The surface we set out to cover ran from an exposed phenylalanine on a strand, with arginines and a polar loop nearby, across to a short helix offering methionine and leucine beside a cluster of acidic side chains. It belonged to a carboxypeptidase regulatory-like domain-containing protein from Pirellulaceae. Every structure and binding outcome here was predicted by computer, and none was measured in an assay.

This was the target sequence: MATIYRCALCAFMLISLGCYQDHGLPLEEVSGLVTQDGTPLEGVTLEFRPESGRTSFGRTDSAGKYQLQYTETIDGGMIGKHTVEIRVPQRQPSQIPGFAEMDKEERMMLMKYDRVTWPNAVAVTEGNDNVIDFELNEAN

And this was our starting minibinder, 65 residues long: HKEKRYKIKLFLYLANDPDDVEVKMKAEVTEEELLKIIAIMREIRKIAKKNKILMVAQLSVEQVN

Co-folded model of the target and the binder:
Amino acid sequence: MATIYRCALCAFMLISLGCYQDHGLPLEEVSGLVTQDGTPLEGVTLEFRPESGRTSFGRTDSAGKYQLQYTETIDGGMIGKHTVEIRVPQRQPSQIPGFAEMDKEERMMLMKYDRVTWPNAVAVTEGNDNVIDFELNEAN
Amino acid sequence: HKEKRYKIKLFLYLANDPDDVEVKMKAEVTEEELLKIIAIMREIRKIAKKNKILMVAQLSVEQVN
């Protein structure tokens, strides 16, 4: 019985090591929180445009938290400076005929939004946690 | 009864190796044209999902009459 525990533990460690993925791109994980006047905002789209390379996108969840996607299967953003565009959905539904019968993805595409260009470049750095929060208010 | 017209702003981004595709369009369209655009976007989304292409799309619509 003790031998089974030892074997299972070793297999778990090997499986964990085998799950490591090295895509070879200069990417780092990026996450954060979007708030307005201290209130987390759901459904916000973040667009991180690097000086060189592909744009990464994030969307905030019900807690106002986002993680950047580089592709459908690769998370993160390019190391370096980014220009950030933030799209905040308005609460009012679209007046498009049949809107309520559309699926969630289509309704989210058709929502009206307020566009905010973040005033400062945002850096994604190697070797650090890239937790980048955005506090939206009238001064911003 | 008057024909409905809409101002639209389309943003479409596709993370399609090796180069991304980005489309931005502003237009004023009829209701028939608007519904055709929505149907086209729906088909593009289906193709992107099938091919594991990250798609980000927003279609802002404002009725103007």

In the starting model, the binder's third strand lay along the target, with its L59 forming a backbone hydrogen bond to target M109. Binder F11, Y13 and V56 gathered around target F57, while the binder's helix set I38 and M41 against target L110 and M109.

Our first design carried D17->E, and following that change the binder was predicted to hold the target more tightly than at the start. Both side chains at this loop position formed a salt bridge with target R54. With glutamate, the backbones of binder N16 and D19 gained hydrogen bonds to that arginine, while binder D20 lost its salt bridge to it. The extra methylene may have let the arginine settle against the loop. This design became the incumbent, the best so far and the base for further changes.

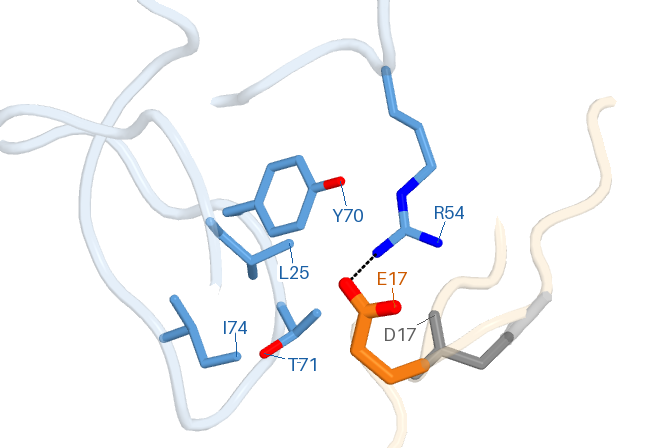
D17->E near target R54, with the old side chain in gray, the new one in orange and target residues in blue. Throughout, dashed lines are the polar contacts of just the one model drawn; the text follows the consensus of the predictions, so the two can differ.

The design with V56->W and V61->W behaved in the model as a weaker binder than the incumbent. Both sat on the third strand, where the valines had touched target F57 and I96. W56 added target T45, G58 and R59, and W61 added L110, but contacts elsewhere with target R54, Q95 and P97 disappeared. The bulky rings may have shifted the binder, though we could not blame either alone.

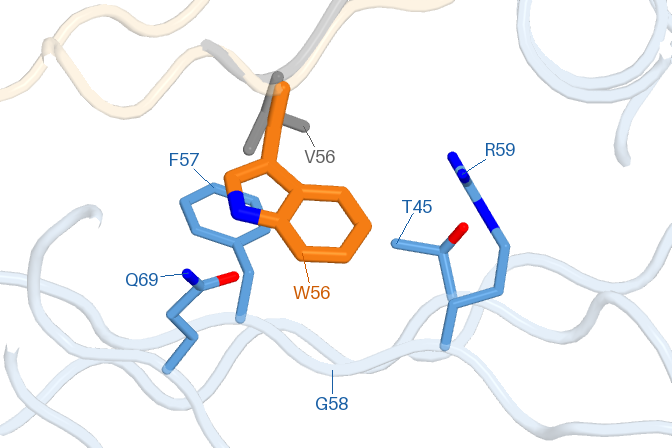
V56->W among target T45, F57, G58, R59 and Q69.

Under L54->Y, predicted affinity went down. Leucine, on the third strand, had rested against target T71 and E72, and tyrosine reached F57 and Q69 as well. However, binder K52 lost touch with target E72, and binder N16 lost its hydrogen bond to target R54. The larger ring seemed to fit only at a cost to other contacts.

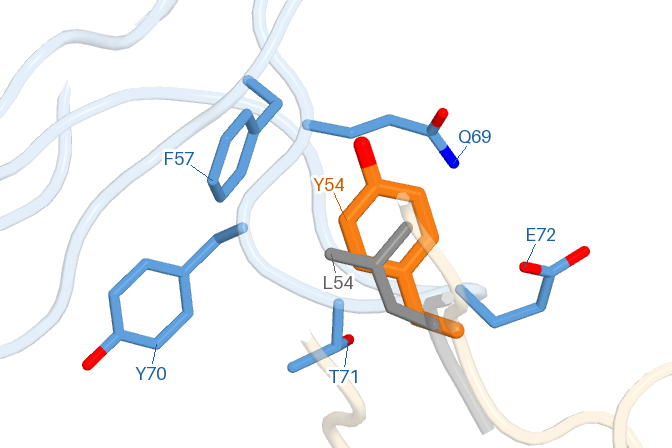
L54->Y beside target F57, Q69, T71 and E72.

Introducing S60->N raised the computed affinity. Serine, also on the third strand, had no lasting partner, whereas asparagine just grazed target M111, K112 and Y113. Its longer, polar side chain may have suited that stretch, but such light contact explained little, and binder Q63 lost a backbone hydrogen bond to target Q95. The incumbent now carried E17 and N60.

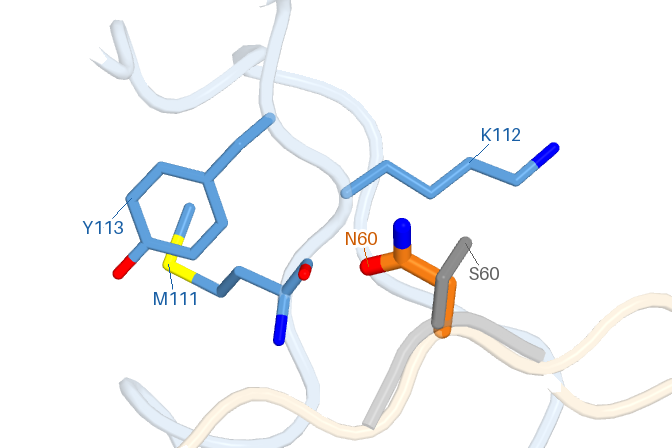
S60->N alongside target M111, K112 and Y113.

With I38->H, predicted binding weakened sharply. Isoleucine had extended from the binder's helix onto target M102 and L110, and the variant could not be placed on the target with confidence. A polar imidazole was plausibly a poor partner for those greasy side chains.

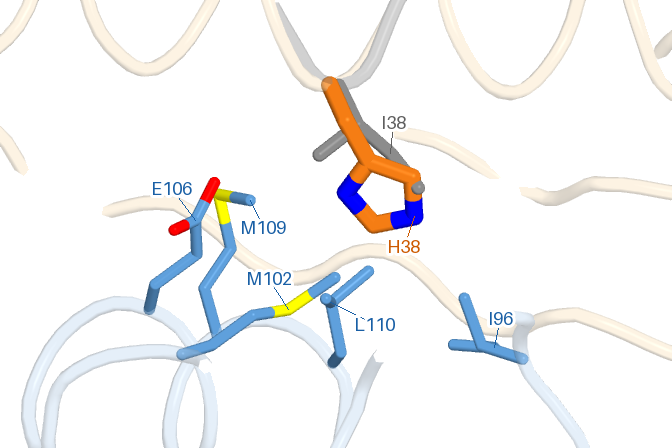
I38->H, laid onto the earlier design's pose, near target I96, M102 and L110.

Following D19->G, the binder was expected to bind about as tightly as the incumbent. This second-strand residue bonded to target R54 through its backbone, which glycine did too, so the side chain appeared dispensable. Binder P18 lost its own bond to that arginine at no clear cost, and we kept the incumbent.

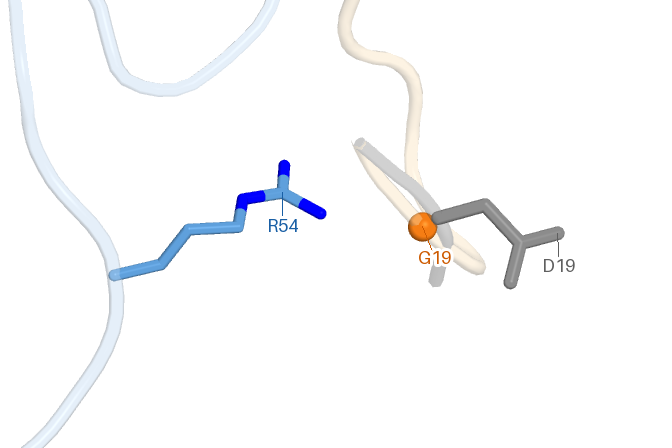
D19->G next to target R54.

The design combining D20->A and Q63->Y came out of the calculation roughly equivalent to the incumbent. On the second strand, alanine leaned on target R54 as aspartate had. On the third, tyrosine met target Q95, where glutamine had made no steady contact. Either both changes mattered little or they offset each other, and neither was carried forward.

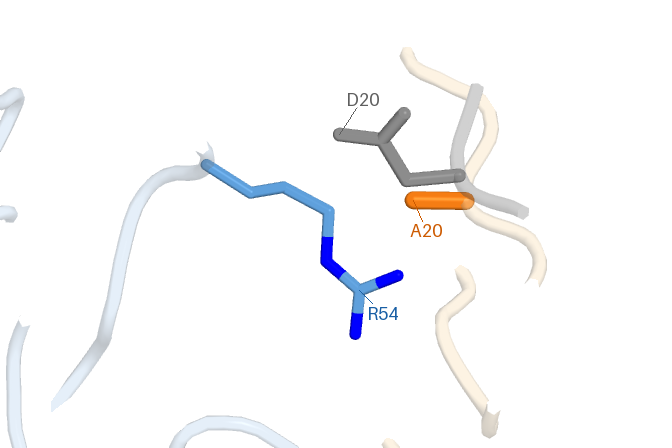
D20->A next to target R54.

Under L54->D, modelled affinity fell steeply. Leucine's contacts with target T71 and E72 gave way to a complex too uncertain to interpret. Aspartate would have removed nonpolar surface and put a negative charge near the target's glutamate, and either could have hurt.

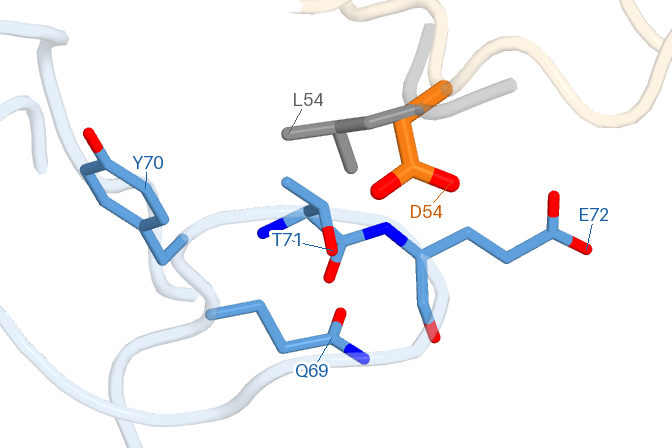
L54->D beside target Q69, Y70, T71 and E72.

Introducing I53->E greatly lowered predicted affinity. This loop residue only brushed target E72, before and after. Its neighbour K52, though, came away from target T73 and E72, and binder K9 ended up near the like-charged target R115. New contacts with target R54 and T55 did not compensate. Repulsion between the glutamates may have disturbed the loop, but so faint a contact left the size of the loss unexplained.

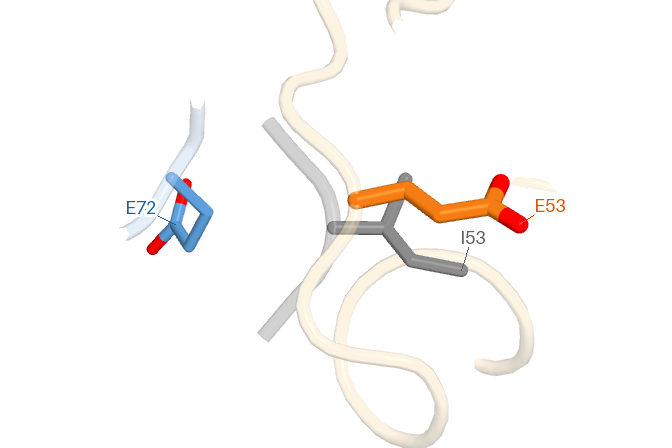
I53->E near target E72.

With I38->Y, computed binding became far weaker. Where isoleucine had nestled against target M102 and L110, tyrosine yielded no reliable arrangement of the complex. The cost of burying a hydroxyl among nonpolar side chains was one possible reason.

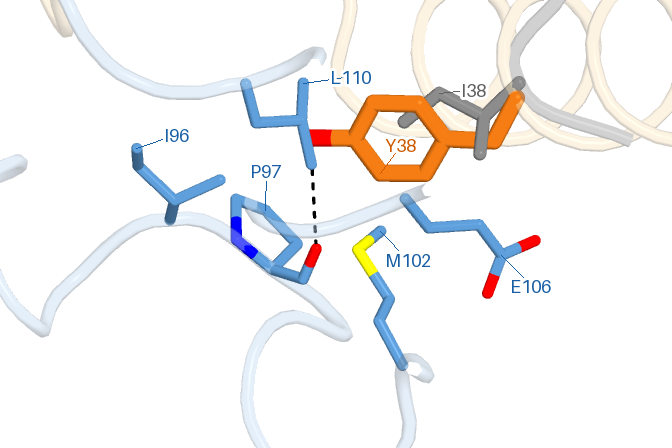
I38->Y among target I96, P97, M102, E106 and L110.

After D20->Y, the binder was predicted to hold on about as tightly as the incumbent, which stayed in place. Tyrosine lay against target R54 just as aspartate had. Binder D19 lost its backbone bond to that arginine, while binder E22 escaped a like-charge encounter with target E47. Taken with the alanine design, this suggested a tolerant position.

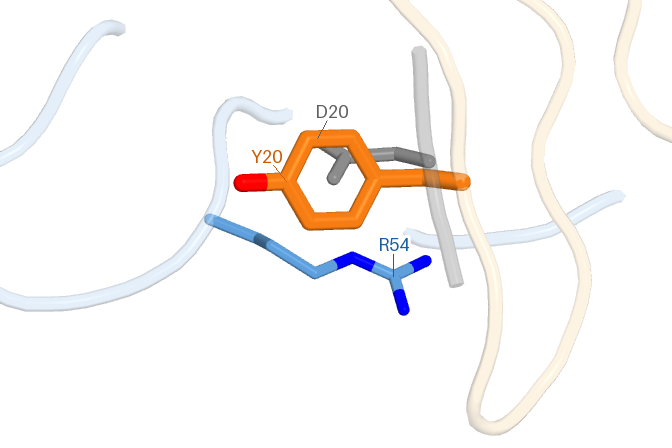
D20->Y next to target R54.

The L54->V design behaved in the model as a badly compromised binder. Valine still touched target T71 and E72, but binder K52 lost target T73, and binder F11 and Q58 made new contacts around target R87. Those shifts did not readily account for so large a drop. Leucine's reach and shape may have mattered, since simply staying hydrophobic was not enough.

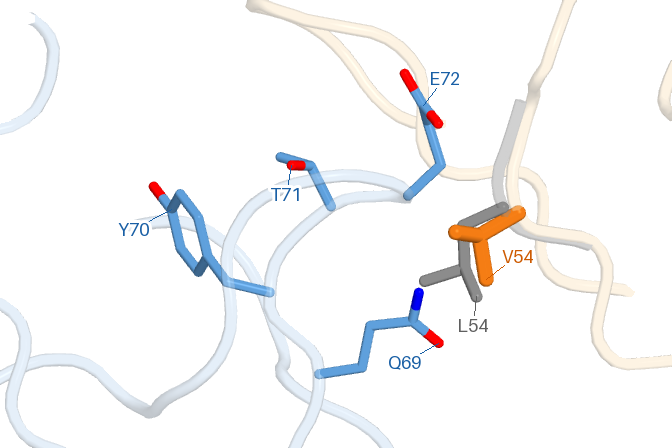
L54->V beside target Q69, Y70, T71 and E72.

Under E17->D together with L54->Q, expected affinity went down a long way. The incumbent had used these positions to pair with target R54 and cover target T71 and E72, and the variant gave no trustworthy placement to compare. One change undid an earlier gain and the other put a polar amide in place of leucine, so both could have contributed.

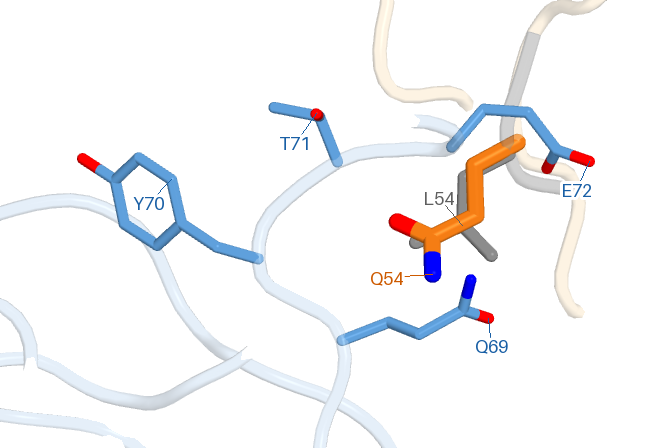
L54->Q beside target Q69, Y70, T71 and E72.

Introducing R45->L into the binder's helix lowered its modelled affinity. Arginine had formed a salt bridge with target D103, whereas leucine merely rested on target E105. The helix picked up other contacts, but binder K52 let go of target E72 and T73, and binder N16 of target R54. This acidic patch apparently preferred a positive partner.

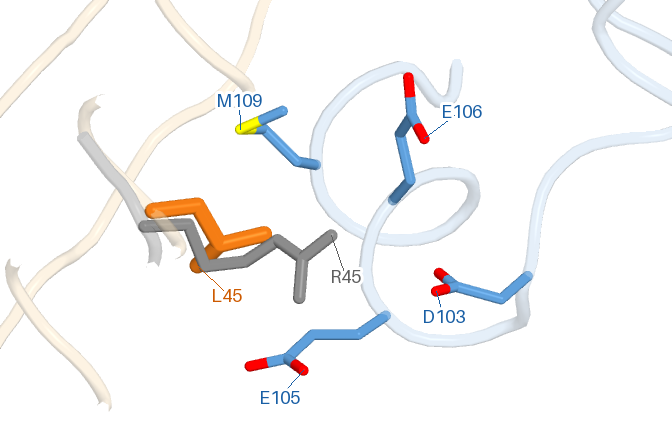
R45->L facing target D103, E105, E106 and M109.

With I38->S and R42->F, both on the helix, predicted binding weakened greatly. Serine kept target L110 but lost M102. Phenylalanine spread over target E106, M109 and L110, giving up arginine's salt bridge to E106. Farther off, binder N16, P18 and D19 lost their backbone bonds to target R54. Losing hydrophobic cover and a charge pair probably outweighed the new contacts, although we could not separate the two changes.

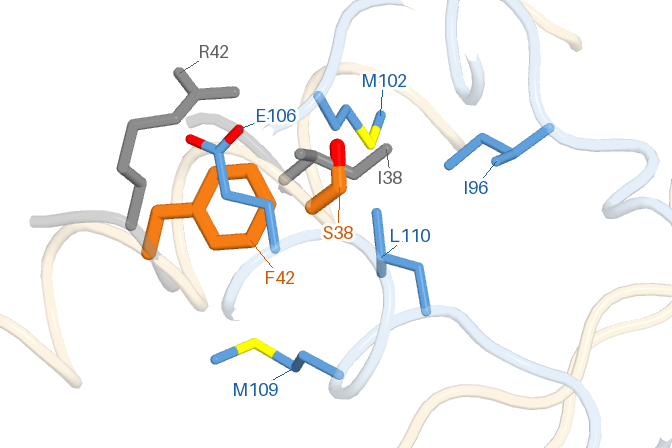
I38->S and R42->F facing target I96, M102, E106, M109 and L110.

Following T30->S and A57->P, the binder was computed to bind about as tightly as the incumbent. Position 30, on the second strand, had no steady target partner either way. On the third strand, proline preserved alanine's contact with target M109. Binder N16 lost its bond to target R54 without evident penalty, and neither change was kept.

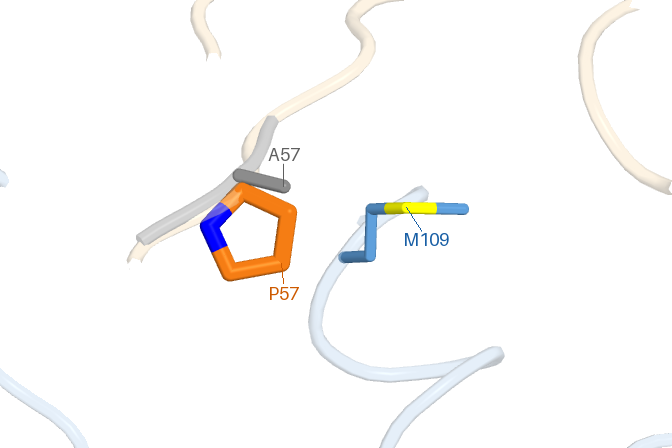
A57->P next to target M109.

The I38->R design was predicted to be a far poorer binder than the incumbent. It found no dependable position on the target, so we had no new contacts to inspect. Isoleucine's place against target M102 and L110 was presumably an expensive one for a charged group that favors water.

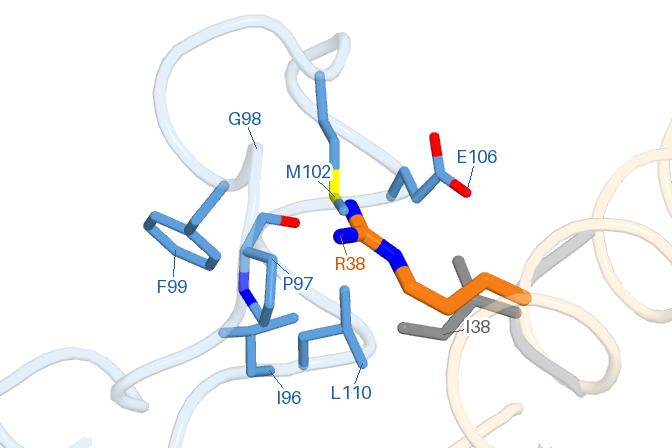
I38->R, laid onto the earlier design's pose, near target I96, F99, M102, E106 and L110.

Under I38->F and E62->N, predicted affinity went up. Phenylalanine retained target M102 and L110 and added I96. On the third strand, N62 formed a hydrogen bond to target K112, where glutamate had lacked a steady partner. Binder Y6 and L34 also closed onto target P97, and binder L59 onto target M109. A wholly nonpolar ring may have filled the patch without the burden of tyrosine's hydroxyl, but neither change was tested alone. We kept both.

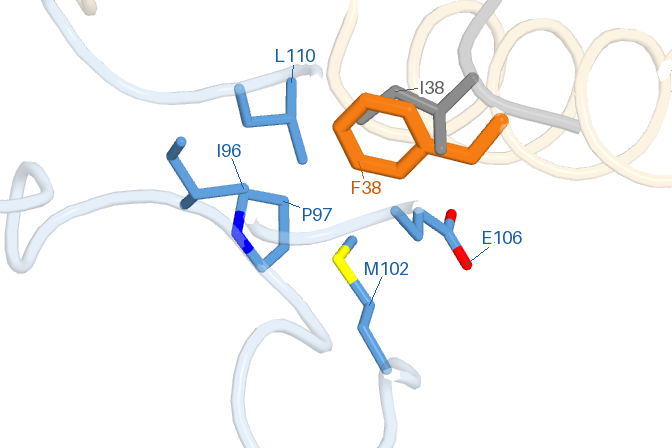
I38->F among target I96, P97, M102, E106 and L110.

That design, carrying D17->E, I38->F, S60->N and E62->N, was the best overall. It was predicted to bind far better than the start, with a confidently modelled interface.

This was its sequence: HKEKRYKIKLFLYLANEPDDVEVKMKAEVTEEELLKIFAIMREIRKIAKKNKILMVAQLNVNQVN

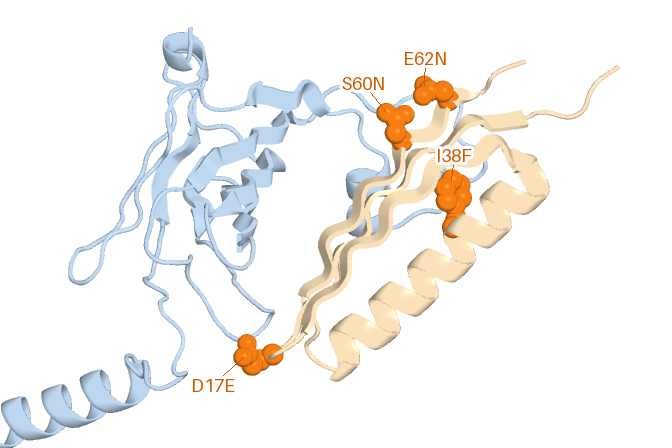
The whole final complex, with the target in pale blue, the binder in pale orange and the side chains that differ from the start as orange spheres.

So what did this target want? The predictions favored a nonpolar side chain at binder position 38, isoleucine or, alongside N62, phenylalanine, against target M102 and L110. They favored leucine at binder position 54 over every alternative tried against target T71 and E72. They also favored complementary charges, with binder E17 at target R54 and binder R45 at the acidic patch, where binder R42 also paired. In the best design, binder N60 and N62 hydrogen-bonded to target K112. The binder's aromatic F11 and Y13 on target F57, and its L59 backbone bond to target M109, were present at both start and finish, though never tested directly.

Binder positions 19 and 20 appeared to allow some freedom. The predictions argued against polar or charged groups at binder position 38, glutamate at 53, leucine in place of the arginine at 45, and paired tryptophans at 56 and 61, which touched more of the target yet weakened the modelled binding.